The target is citrate lyase ACP from Bacillota.

Target sequence: MIGTAGKENKQDCLVRVEIKKEGGIEVSLKSSVGKLFGNQMKRAAAEAADELEVMHAYIEIIDDGSFDYAIKARTKTAIKRAGRGQN

Starting antibody Fv, with heavy (HC) and light (LC) chains each numbered sequentially: VH: QVQLQQSGAELVKPGASVKISCKASGYTFTDDIMNWVKQRPGKGLEWIGQIFPLRRIINYNGKFKGKATLTADKSSSTAYMQFSSLTSEDSAVYFCARQHSSRSPYAEYWGQGTTLTVSS VL: DIQMTQTTSSLSASLGDRVSISCRASQDLEDLLNWYQQKPDGTVKLLIHYAEKLQSGVPSRFSGSGFGTDYSLTITNLEQEDIATYFCQQAVSRHHTFGAGTKLEIK

Predicted complex (target, then binder):
């Protein structure tokens, strides 16, 4: 089950979530500011999964300078869309 | 305790420029995002833009690009907003509003407001 | 730009009443919706962030709810100090947008 949210725009991010049956939360980040802020960005995505009680997912983020709160919001939206079967 | 003190009221003529200041105290002016908001008399709030000094980011509402210029001085913990080519439509109260960091999508502290009157 | 609509411009109620103020957005806000209170003297205060989270120091008679495009602020047991204008504000985009505000008056 796969969901997406956001856009590959300047100061925004695109988040893709694939819900899994096992393997825990895995976050893949490609970001223009990843060297300086990558760990906190990955943490924001993991927090989104934790708050929605998702135990296993692959979270893919393509970011161009977005803020942590936006990454978290996009990840939550993508998770919810994955649960709805992307209807 | 966090405080935002804005500069005093301004009375200016059309065509002039003005610079409004917002001095922060009670915290380290490092990861903060300073927002600026316009309120014309009897009207609602209109977002002008924001400055994030740590990441060297400045965002403007398109209506205010070329009209407003945002700057900050980390050593004095002061944010500035400068207007150019003022008209009567610029008469308003202007607020600065502190957003704690890139983790917080809200402004938790607001300055007292600076009244700008452009007299024709 | 994201349009924020508060269709009720003013609201009149009695002390002790319960009121709800509506806010509608032109697109999904992803819970990035804040509520601000502006007192008659012009001072502005954050009440609710993330649609439903109460800011520290704000009385529990204030609450927020909603999702997607439809949000509301609820005030119970109205008190005299609740005379104010209430604004919703979206933070889903960098171009933050406020609703036009709802002025609350107490009879």
């Amino acid at each position: 089950m796969i969901g997406t949210a956001g856009k590959e725009n300047k100061q925004d991010c695109l988040v893709r979530v694939e819900i899994k049956k096992e393997g825990g939360i895995e976050v893949s980040l490609k970001s223009s500011v990843g060297k300086l802020f990558g760990n906190q960005m990955k943490r924001a995505a993991a927090e989104a999964a934790d708050e929605l009680e998702v135990m296993h997912a692959y979270i893919e983020i393509i970011d161009d300078g977005s803020f942590d709160y936006a990454i978290k919001a996009r990840t939550k939206t993508a998770i919810k869309r994955a649960g709805r079967g992307q209807n | 305790q966090v405080q935002l003190q804005q500069s005093g009221a301004e009375l200016v003529k059309p065509g002039a420029s003005v610079k409004i200041s917002c001095k922060a105290s009670g915290y380290t002016f490092t990861d903060d995002i300073m927002n600026w908001v316009k309120q014309r008399p009897g009207k609602g709030l209109e977002w002008i833009g924001q400055i994030f000094p740590l990441r060297r980011i400045i965002n403007y509402n398109g209506k205010f690009k070329g009209k407003a210029t945002l700057t900050a001085d980390k050593s004095s913990s002061t944010a500035y907003m400068q207007f150019s080519s003022l008209t009567s439509e610029d008469s308003a109260v202007y607020f600065c509003a502190r957003q704690h960091s890139s983790r917080s999508p809200y402004a938790e502290y607001w300055g007292q407001g600076t009244t700008l009157t452009v007299s024709s | 730009d994201i349009q924020m609509t508060q269709t009720t411009s003013s609201l009149s109620a009695s002390l002790g009443d319960r009121v709800s103020i509506s806010c509608r957005a032109s697109q999904d806000l992803e819970d990035l919706l804040n509520w601000y209170q502006q007192k008659p003297d012009g001072t502005v205060k954050l009440l609710i962030h993330y649609a439903e989270k109460l800011q520290s120091g704000v009385p529990s008679r204030f609450s927020g709810s909603g999702f997607g495009t439809d949000y509301s602020l609820t005030i119970t047991n109205l008190e005299q100090e609740d005379i104010a204008t209430y604004f919703c504000q979206q933070a889903v985009s960098r171009h933050h947008t406020f609703g036009a505000g709802t002025k609350l008056e107490i009879k």

All structures and binding changes here come from computational prediction, with no lab measurement behind them.

The first design, HC N59S/P105V, is predicted to impair binding severely. In the starting Fv, HC N59 in CDR-H2 hydrogen-bonds to target Q11, and HC P105 in CDR-H3 packs against target Y69. Serine has less reach than asparagine, and valine lacks the ring that restrains the backbone. Either could matter, but the variant has no reliable placement on the target to inspect. The starting Fv remains the incumbent, meaning the best design so far.

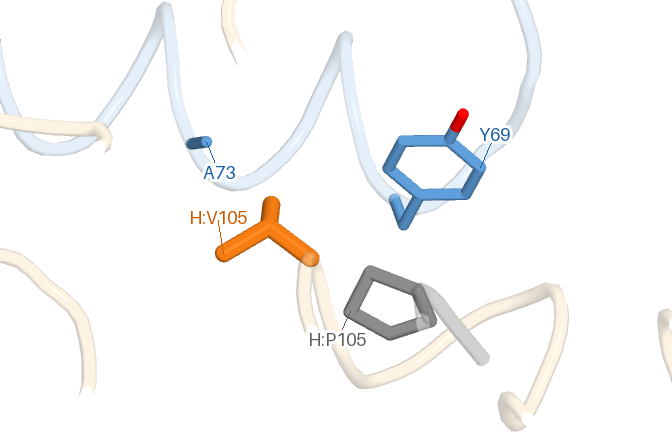
HC P105V near target Y69 and A73, with the old side chain gray, the new one orange and target residues blue. Here and below, any dashes link polar atoms that lie close in one sampled model; a bond that most other predictions lack is treated as absent in the text.

HC F52Y with LC D31N is predicted to impair binding greatly. HC F52 in CDR-H2 rests on target F67, and LC D31 in CDR-L1 forms a salt bridge with target K80. The mutations put a hydroxyl into a nonpolar contact and neutralize the bridging charge. No clear binding mode emerges, and neither is kept.

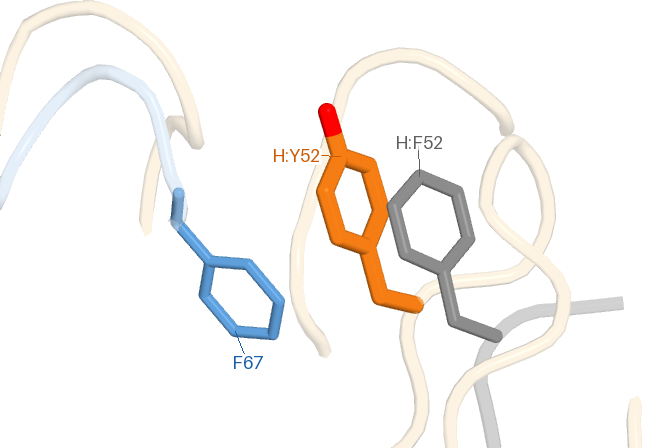
HC F52Y beside target F67.

With HC R103S/LC E30A, the prediction is heavily impaired binding. HC R103 in CDR-H3 lies against target D68, while LC E30 in CDR-L1 packs on target R74 and T77 and salt-bridges to R74. Each sits by an opposite charge, so shortening and neutralizing both plausibly costs attraction as well as packing. The docking becomes uncertain, and the incumbent stands.

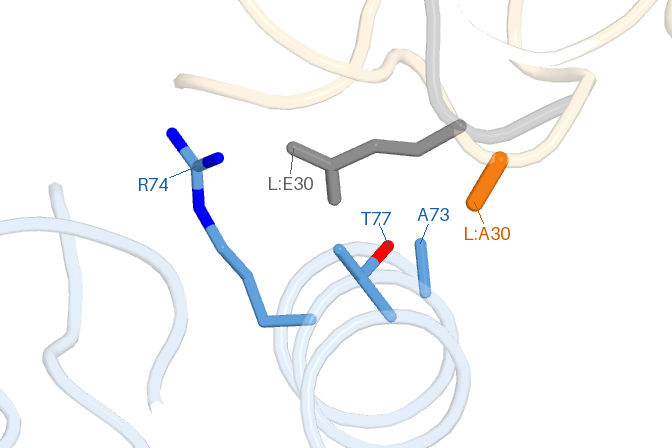
LC E30A with target A73, R74 and T77.

HC F52Y/LC E30D is predicted to impair binding too, though less drastically. Aspartate keeps the charge but is one carbon shorter, which may compromise the contacts with target R74 and T77. The tyrosine facing target F67 could equally be responsible, and the model is too unsure of the complex to tell. Both are dropped.

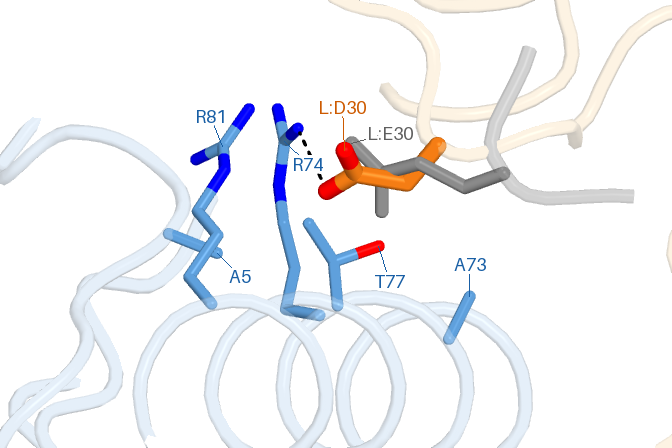
LC E30D near target A73, R74, T77 and R81.

HC S104D/LC R94Y is predicted to improve binding and becomes the incumbent. HC 104 in CDR-H3 only grazes target Y69 with either side chain. In CDR-L3, LC R94 packed on target Q11 and F67 and hydrogen-bonded to the G65 backbone, and of these the tyrosine retains only the Q11 packing. HC I57 gains contact with Q11, while LC D31 loses its bridge to target K80. An aromatic ring may suit the glutamine's flat amide, but the contacts do not clearly explain the gain or assign it to one mutation.

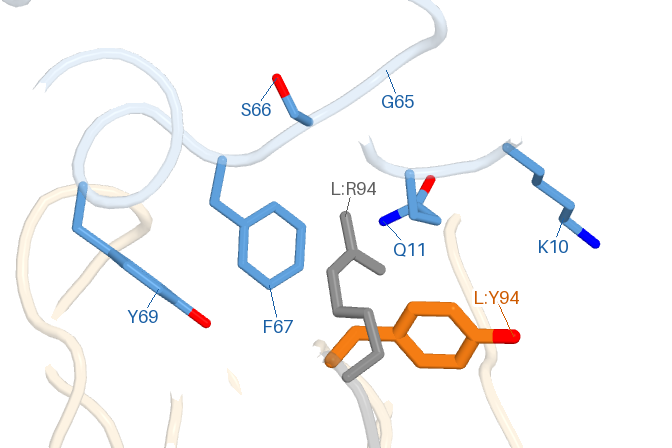
LC R94Y among target K10, Q11, G65, S66, F67 and Y69.

For HC P105I/LC D31Q, binding is predicted to be sharply impaired, so the incumbent holds. HC P105 packs on target Y69, whereas LC D31 now merely brushes target K80, which makes the proline the likelier loss. Isoleucine is also nonpolar but cannot restrain the loop in the same way. This remains an inference, as the variant has no dependable docked structure.

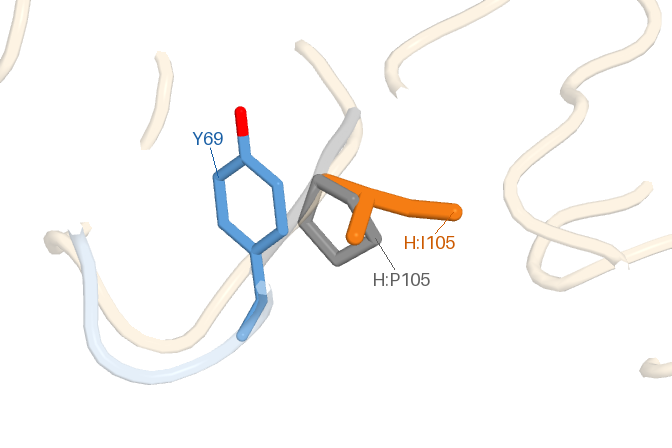
HC P105I next to target Y69.

HC D104T/LC H96L is predicted to improve binding, and both mutations carry forward. Threonine skims target Y69 just as the aspartate did. LC H96 in CDR-L3 also grazed Y69, and the leucine makes no consistent target contact. The contacts offer no explanation, though the less polar pair might support the neighboring loops better.

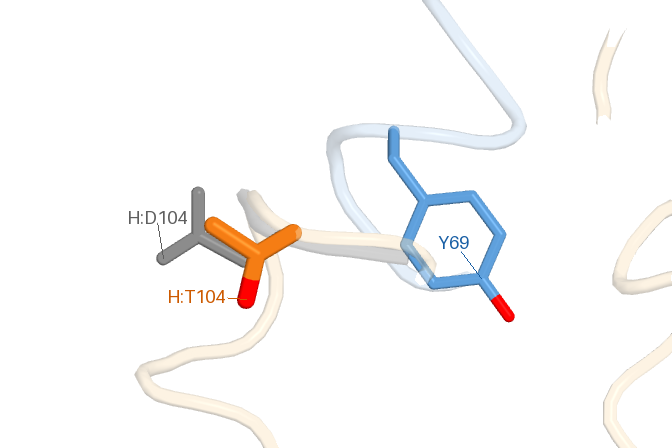
HC D104T near target Y69.

A large impairment of binding is predicted for HC P105V/LC L32I, and the pair is discarded. HC P105 and LC L32 in CDR-L1 both pack on target Y69, with the leucine also reaching A73. The replacements stay hydrophobic but branch closer to the backbone. The model cannot settle on an arrangement, which suggests that shape matters around this tyrosine.

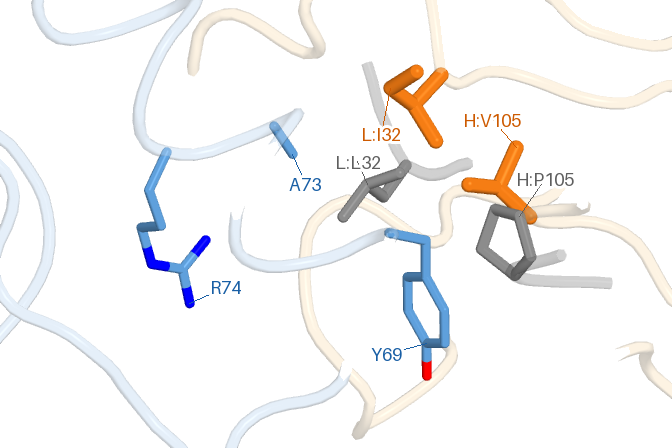
LC L32I and HC P105V with target Y69, A73 and R74.

HC N59Y/LC L32F is predicted to impair binding substantially. One aromatic ring replaces the small amide that hydrogen-bonds to target Q11, and another replaces the leucine fitted against target Y69 and A73. Crowding is possible at either site, but no trustworthy complex is available to confirm it. The incumbent is unchanged.

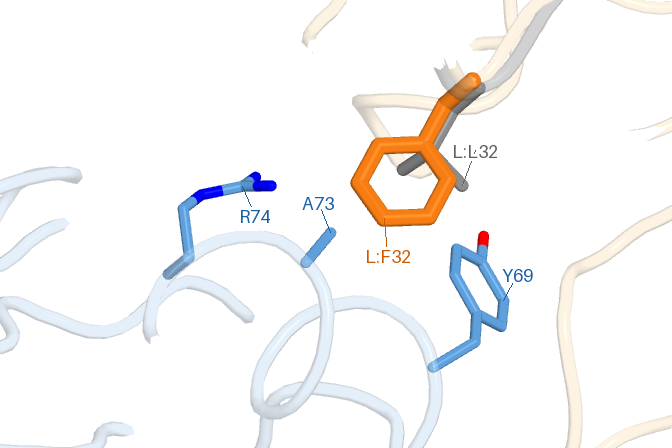
LC L32F laid onto the earlier design's pose, near target Y69, A73 and R74.

HC D32Q/LC H95Q takes over as incumbent, as it is predicted to improve binding. Neither position, in CDR-H1 and CDR-L3 respectively, holds a lasting target contact before or after. Elsewhere, HC I57 picks up packing on target F67 and HC N59 adds a hydrogen bond to target K10. The effect therefore looks indirect, perhaps through a small adjustment of the loops.

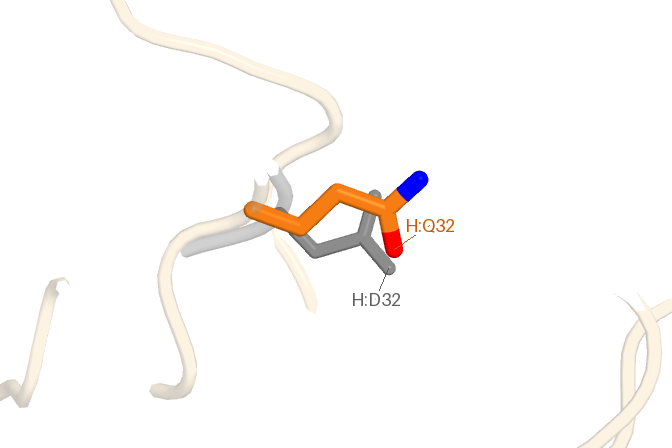
HC D32Q, with no target residue close enough to be drawn.

HC I57Q/LC V92W is predicted to impair binding badly and is not kept. In CDR-H2, HC Q57 trades the isoleucine's packing on target Q11 and F67 for a hydrogen bond to the G65 backbone. In CDR-L3, LC W92 keeps the valine's backbone hydrogen bond to target R74 and adds packing there. However, LC E30 switches its salt bridge from R74 to target K80, LC L32 comes off target Y69, and HC N59 loses target K10. The new contacts apparently fail to compensate for those they disturb.

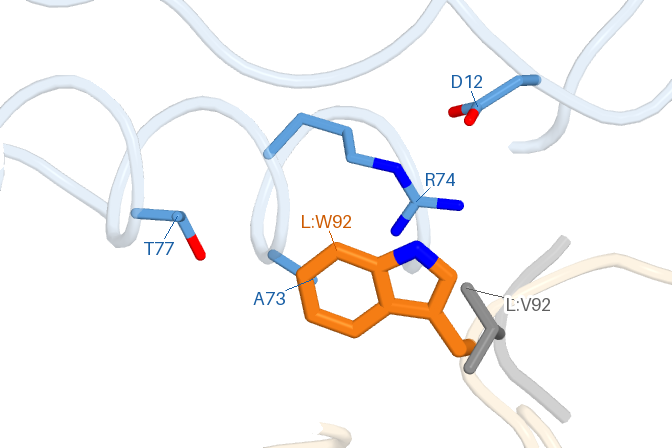
LC V92W with target D12, A73, R74 and T77.

Binding is predicted to be strongly impaired by HC R55F/LC E30I. In the incumbent, HC R55 in CDR-H2 packs on target F37, hydrogen-bonds to the S66 backbone and salt-bridges to D68. LC E30 packs on and bridges to target R74, and hydrogen-bonds to T77. Nonpolar replacements could preserve some packing but none of these polar bonds. The variant finds no convincing placement and is set aside.

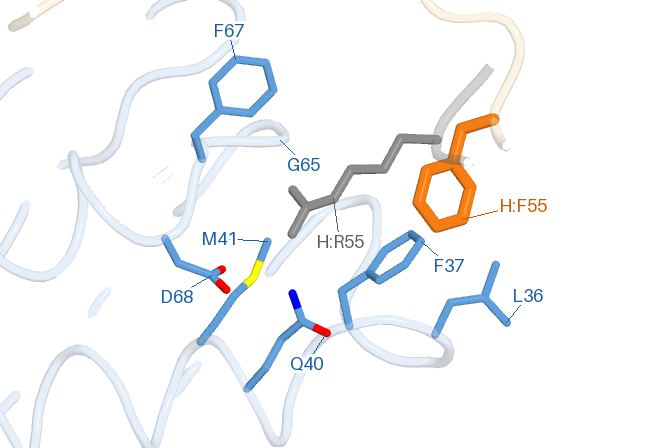
HC R55F laid onto the earlier design's pose, among target F37, Q40, M41, F67 and D68.

HC P105S/LC A91W is predicted to impair binding by a wide margin, leaving the incumbent in place. The serine still packs on target Y69. LC W91 in CDR-L3 retains the alanine's packing and backbone hydrogen bond with Y69 and adds another hydrogen bond to it. LC D28 and D31 gain salt bridges to target R81 and K80, but HC I57 loses target Q11, and HC N59 loses both K10 and Q11. The Fv may be tipping toward its LC side at the expense of CDR-H2.

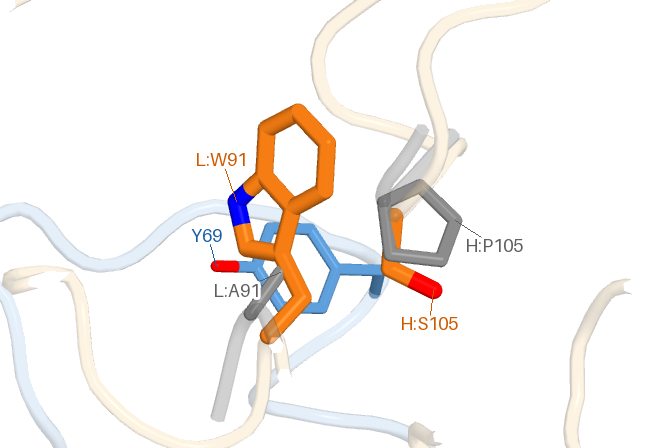
LC A91W and HC P105S around target Y69.

For HC I33Q/N59D, the model predicts greatly impaired binding. HC I33 in CDR-H1 packs on target F67, where a polar amide is probably a poor substitute. Aspartate at HC 59 might attract target K10, but it gives up the hydrogen-bond donor that asparagine can offer Q11. The binding geometry is unresolved, and neither mutation is retained.

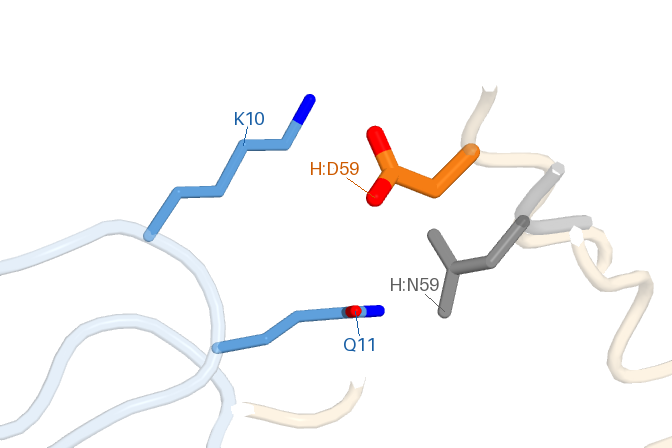
HC N59D near target K10 and Q11.

HC I33N/P105Q is predicted to impair binding markedly, and the incumbent stays. Polar amides replace the nonpolar side chains against target F67 and Y69, and CDR-H3 loses its proline. Poorer packing on both rings is a reasonable guess, although the model yields no firm structure of the complex.

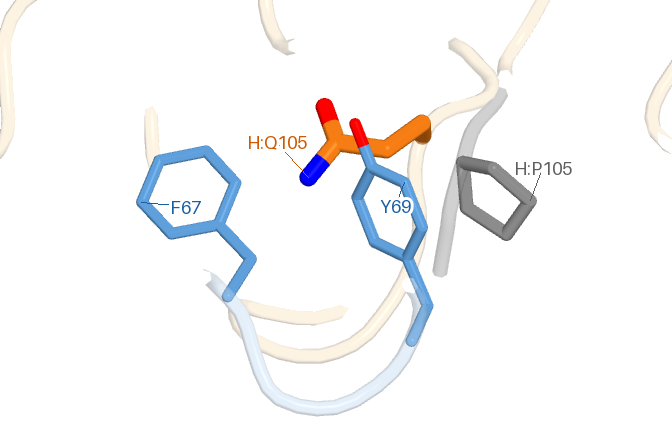
HC P105Q laid onto the earlier design's pose, beside target F67 and Y69.

The best design overall carries HC D32Q/S104T and LC R94Y/H95Q/H96L. It has a confidently modelled interface and is predicted to bind far better than the starting Fv.

Final sequence: VH: QVQLQQSGAELVKPGASVKISCKASGYTFTDQIMNWVKQRPGKGLEWIGQIFPLRRIINYNGKFKGKATLTADKSSSTAYMQFSSLTSEDSAVYFCARQHSSRTPYAEYWGQGTTLTVSS VL: DIQMTQTTSSLSASLGDRVSISCRASQDLEDLLNWYQQKPDGTVKLLIHYAEKLQSGVPSRFSGSGFGTDYSLTITNLEQEDIATYFCQQAVSYQLTFGAGTKLEIK

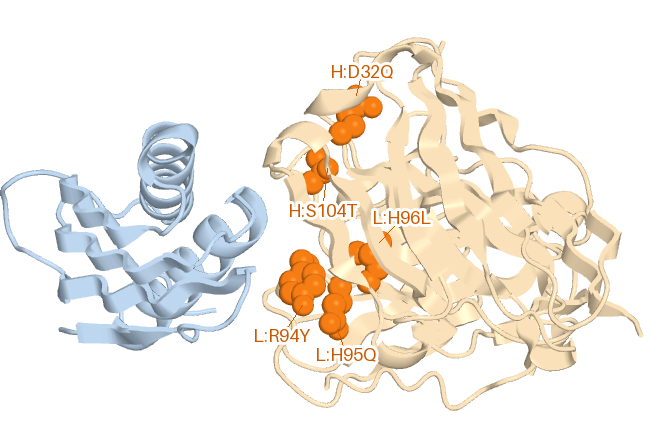
The final complex, with the target pale blue, the binder pale orange and side chains that differ from the start as orange spheres.

The predictions favor a binder that encloses target F67 and Y69 with well-fitted, largely nonpolar side chains. HC I33, F52 and I57 pack on F67, joined by HC Q50, HC S102 and LC Y94. HC P105, LC L32 and LC A91 meet Y69, and backbone hydrogen bonds from HC S102, LC A91 and LC S93 secure this stretch of the target.

Around that core, the modelled interface favors long, complementary charges: HC R55 for target D68, HC R103 for target E47 and LC E30 for target R74. It also uses HC L54 and R55 to pack on target F37, and a small amide at HC 59 to bond with target K10 and Q11.

Every mutation was tested in a pair, so advice on single positions is tentative. The predictions argue against replacing HC P105, putting polar groups at HC 33, 52 or 57, adding bulk at LC 32, 91 or 92, and stripping the charges from HC 55, HC 103 or LC 30. They favor preserving that core while varying nearby positions with little direct contact, with tyrosine at LC 94 as the one accepted change to a substantial contact.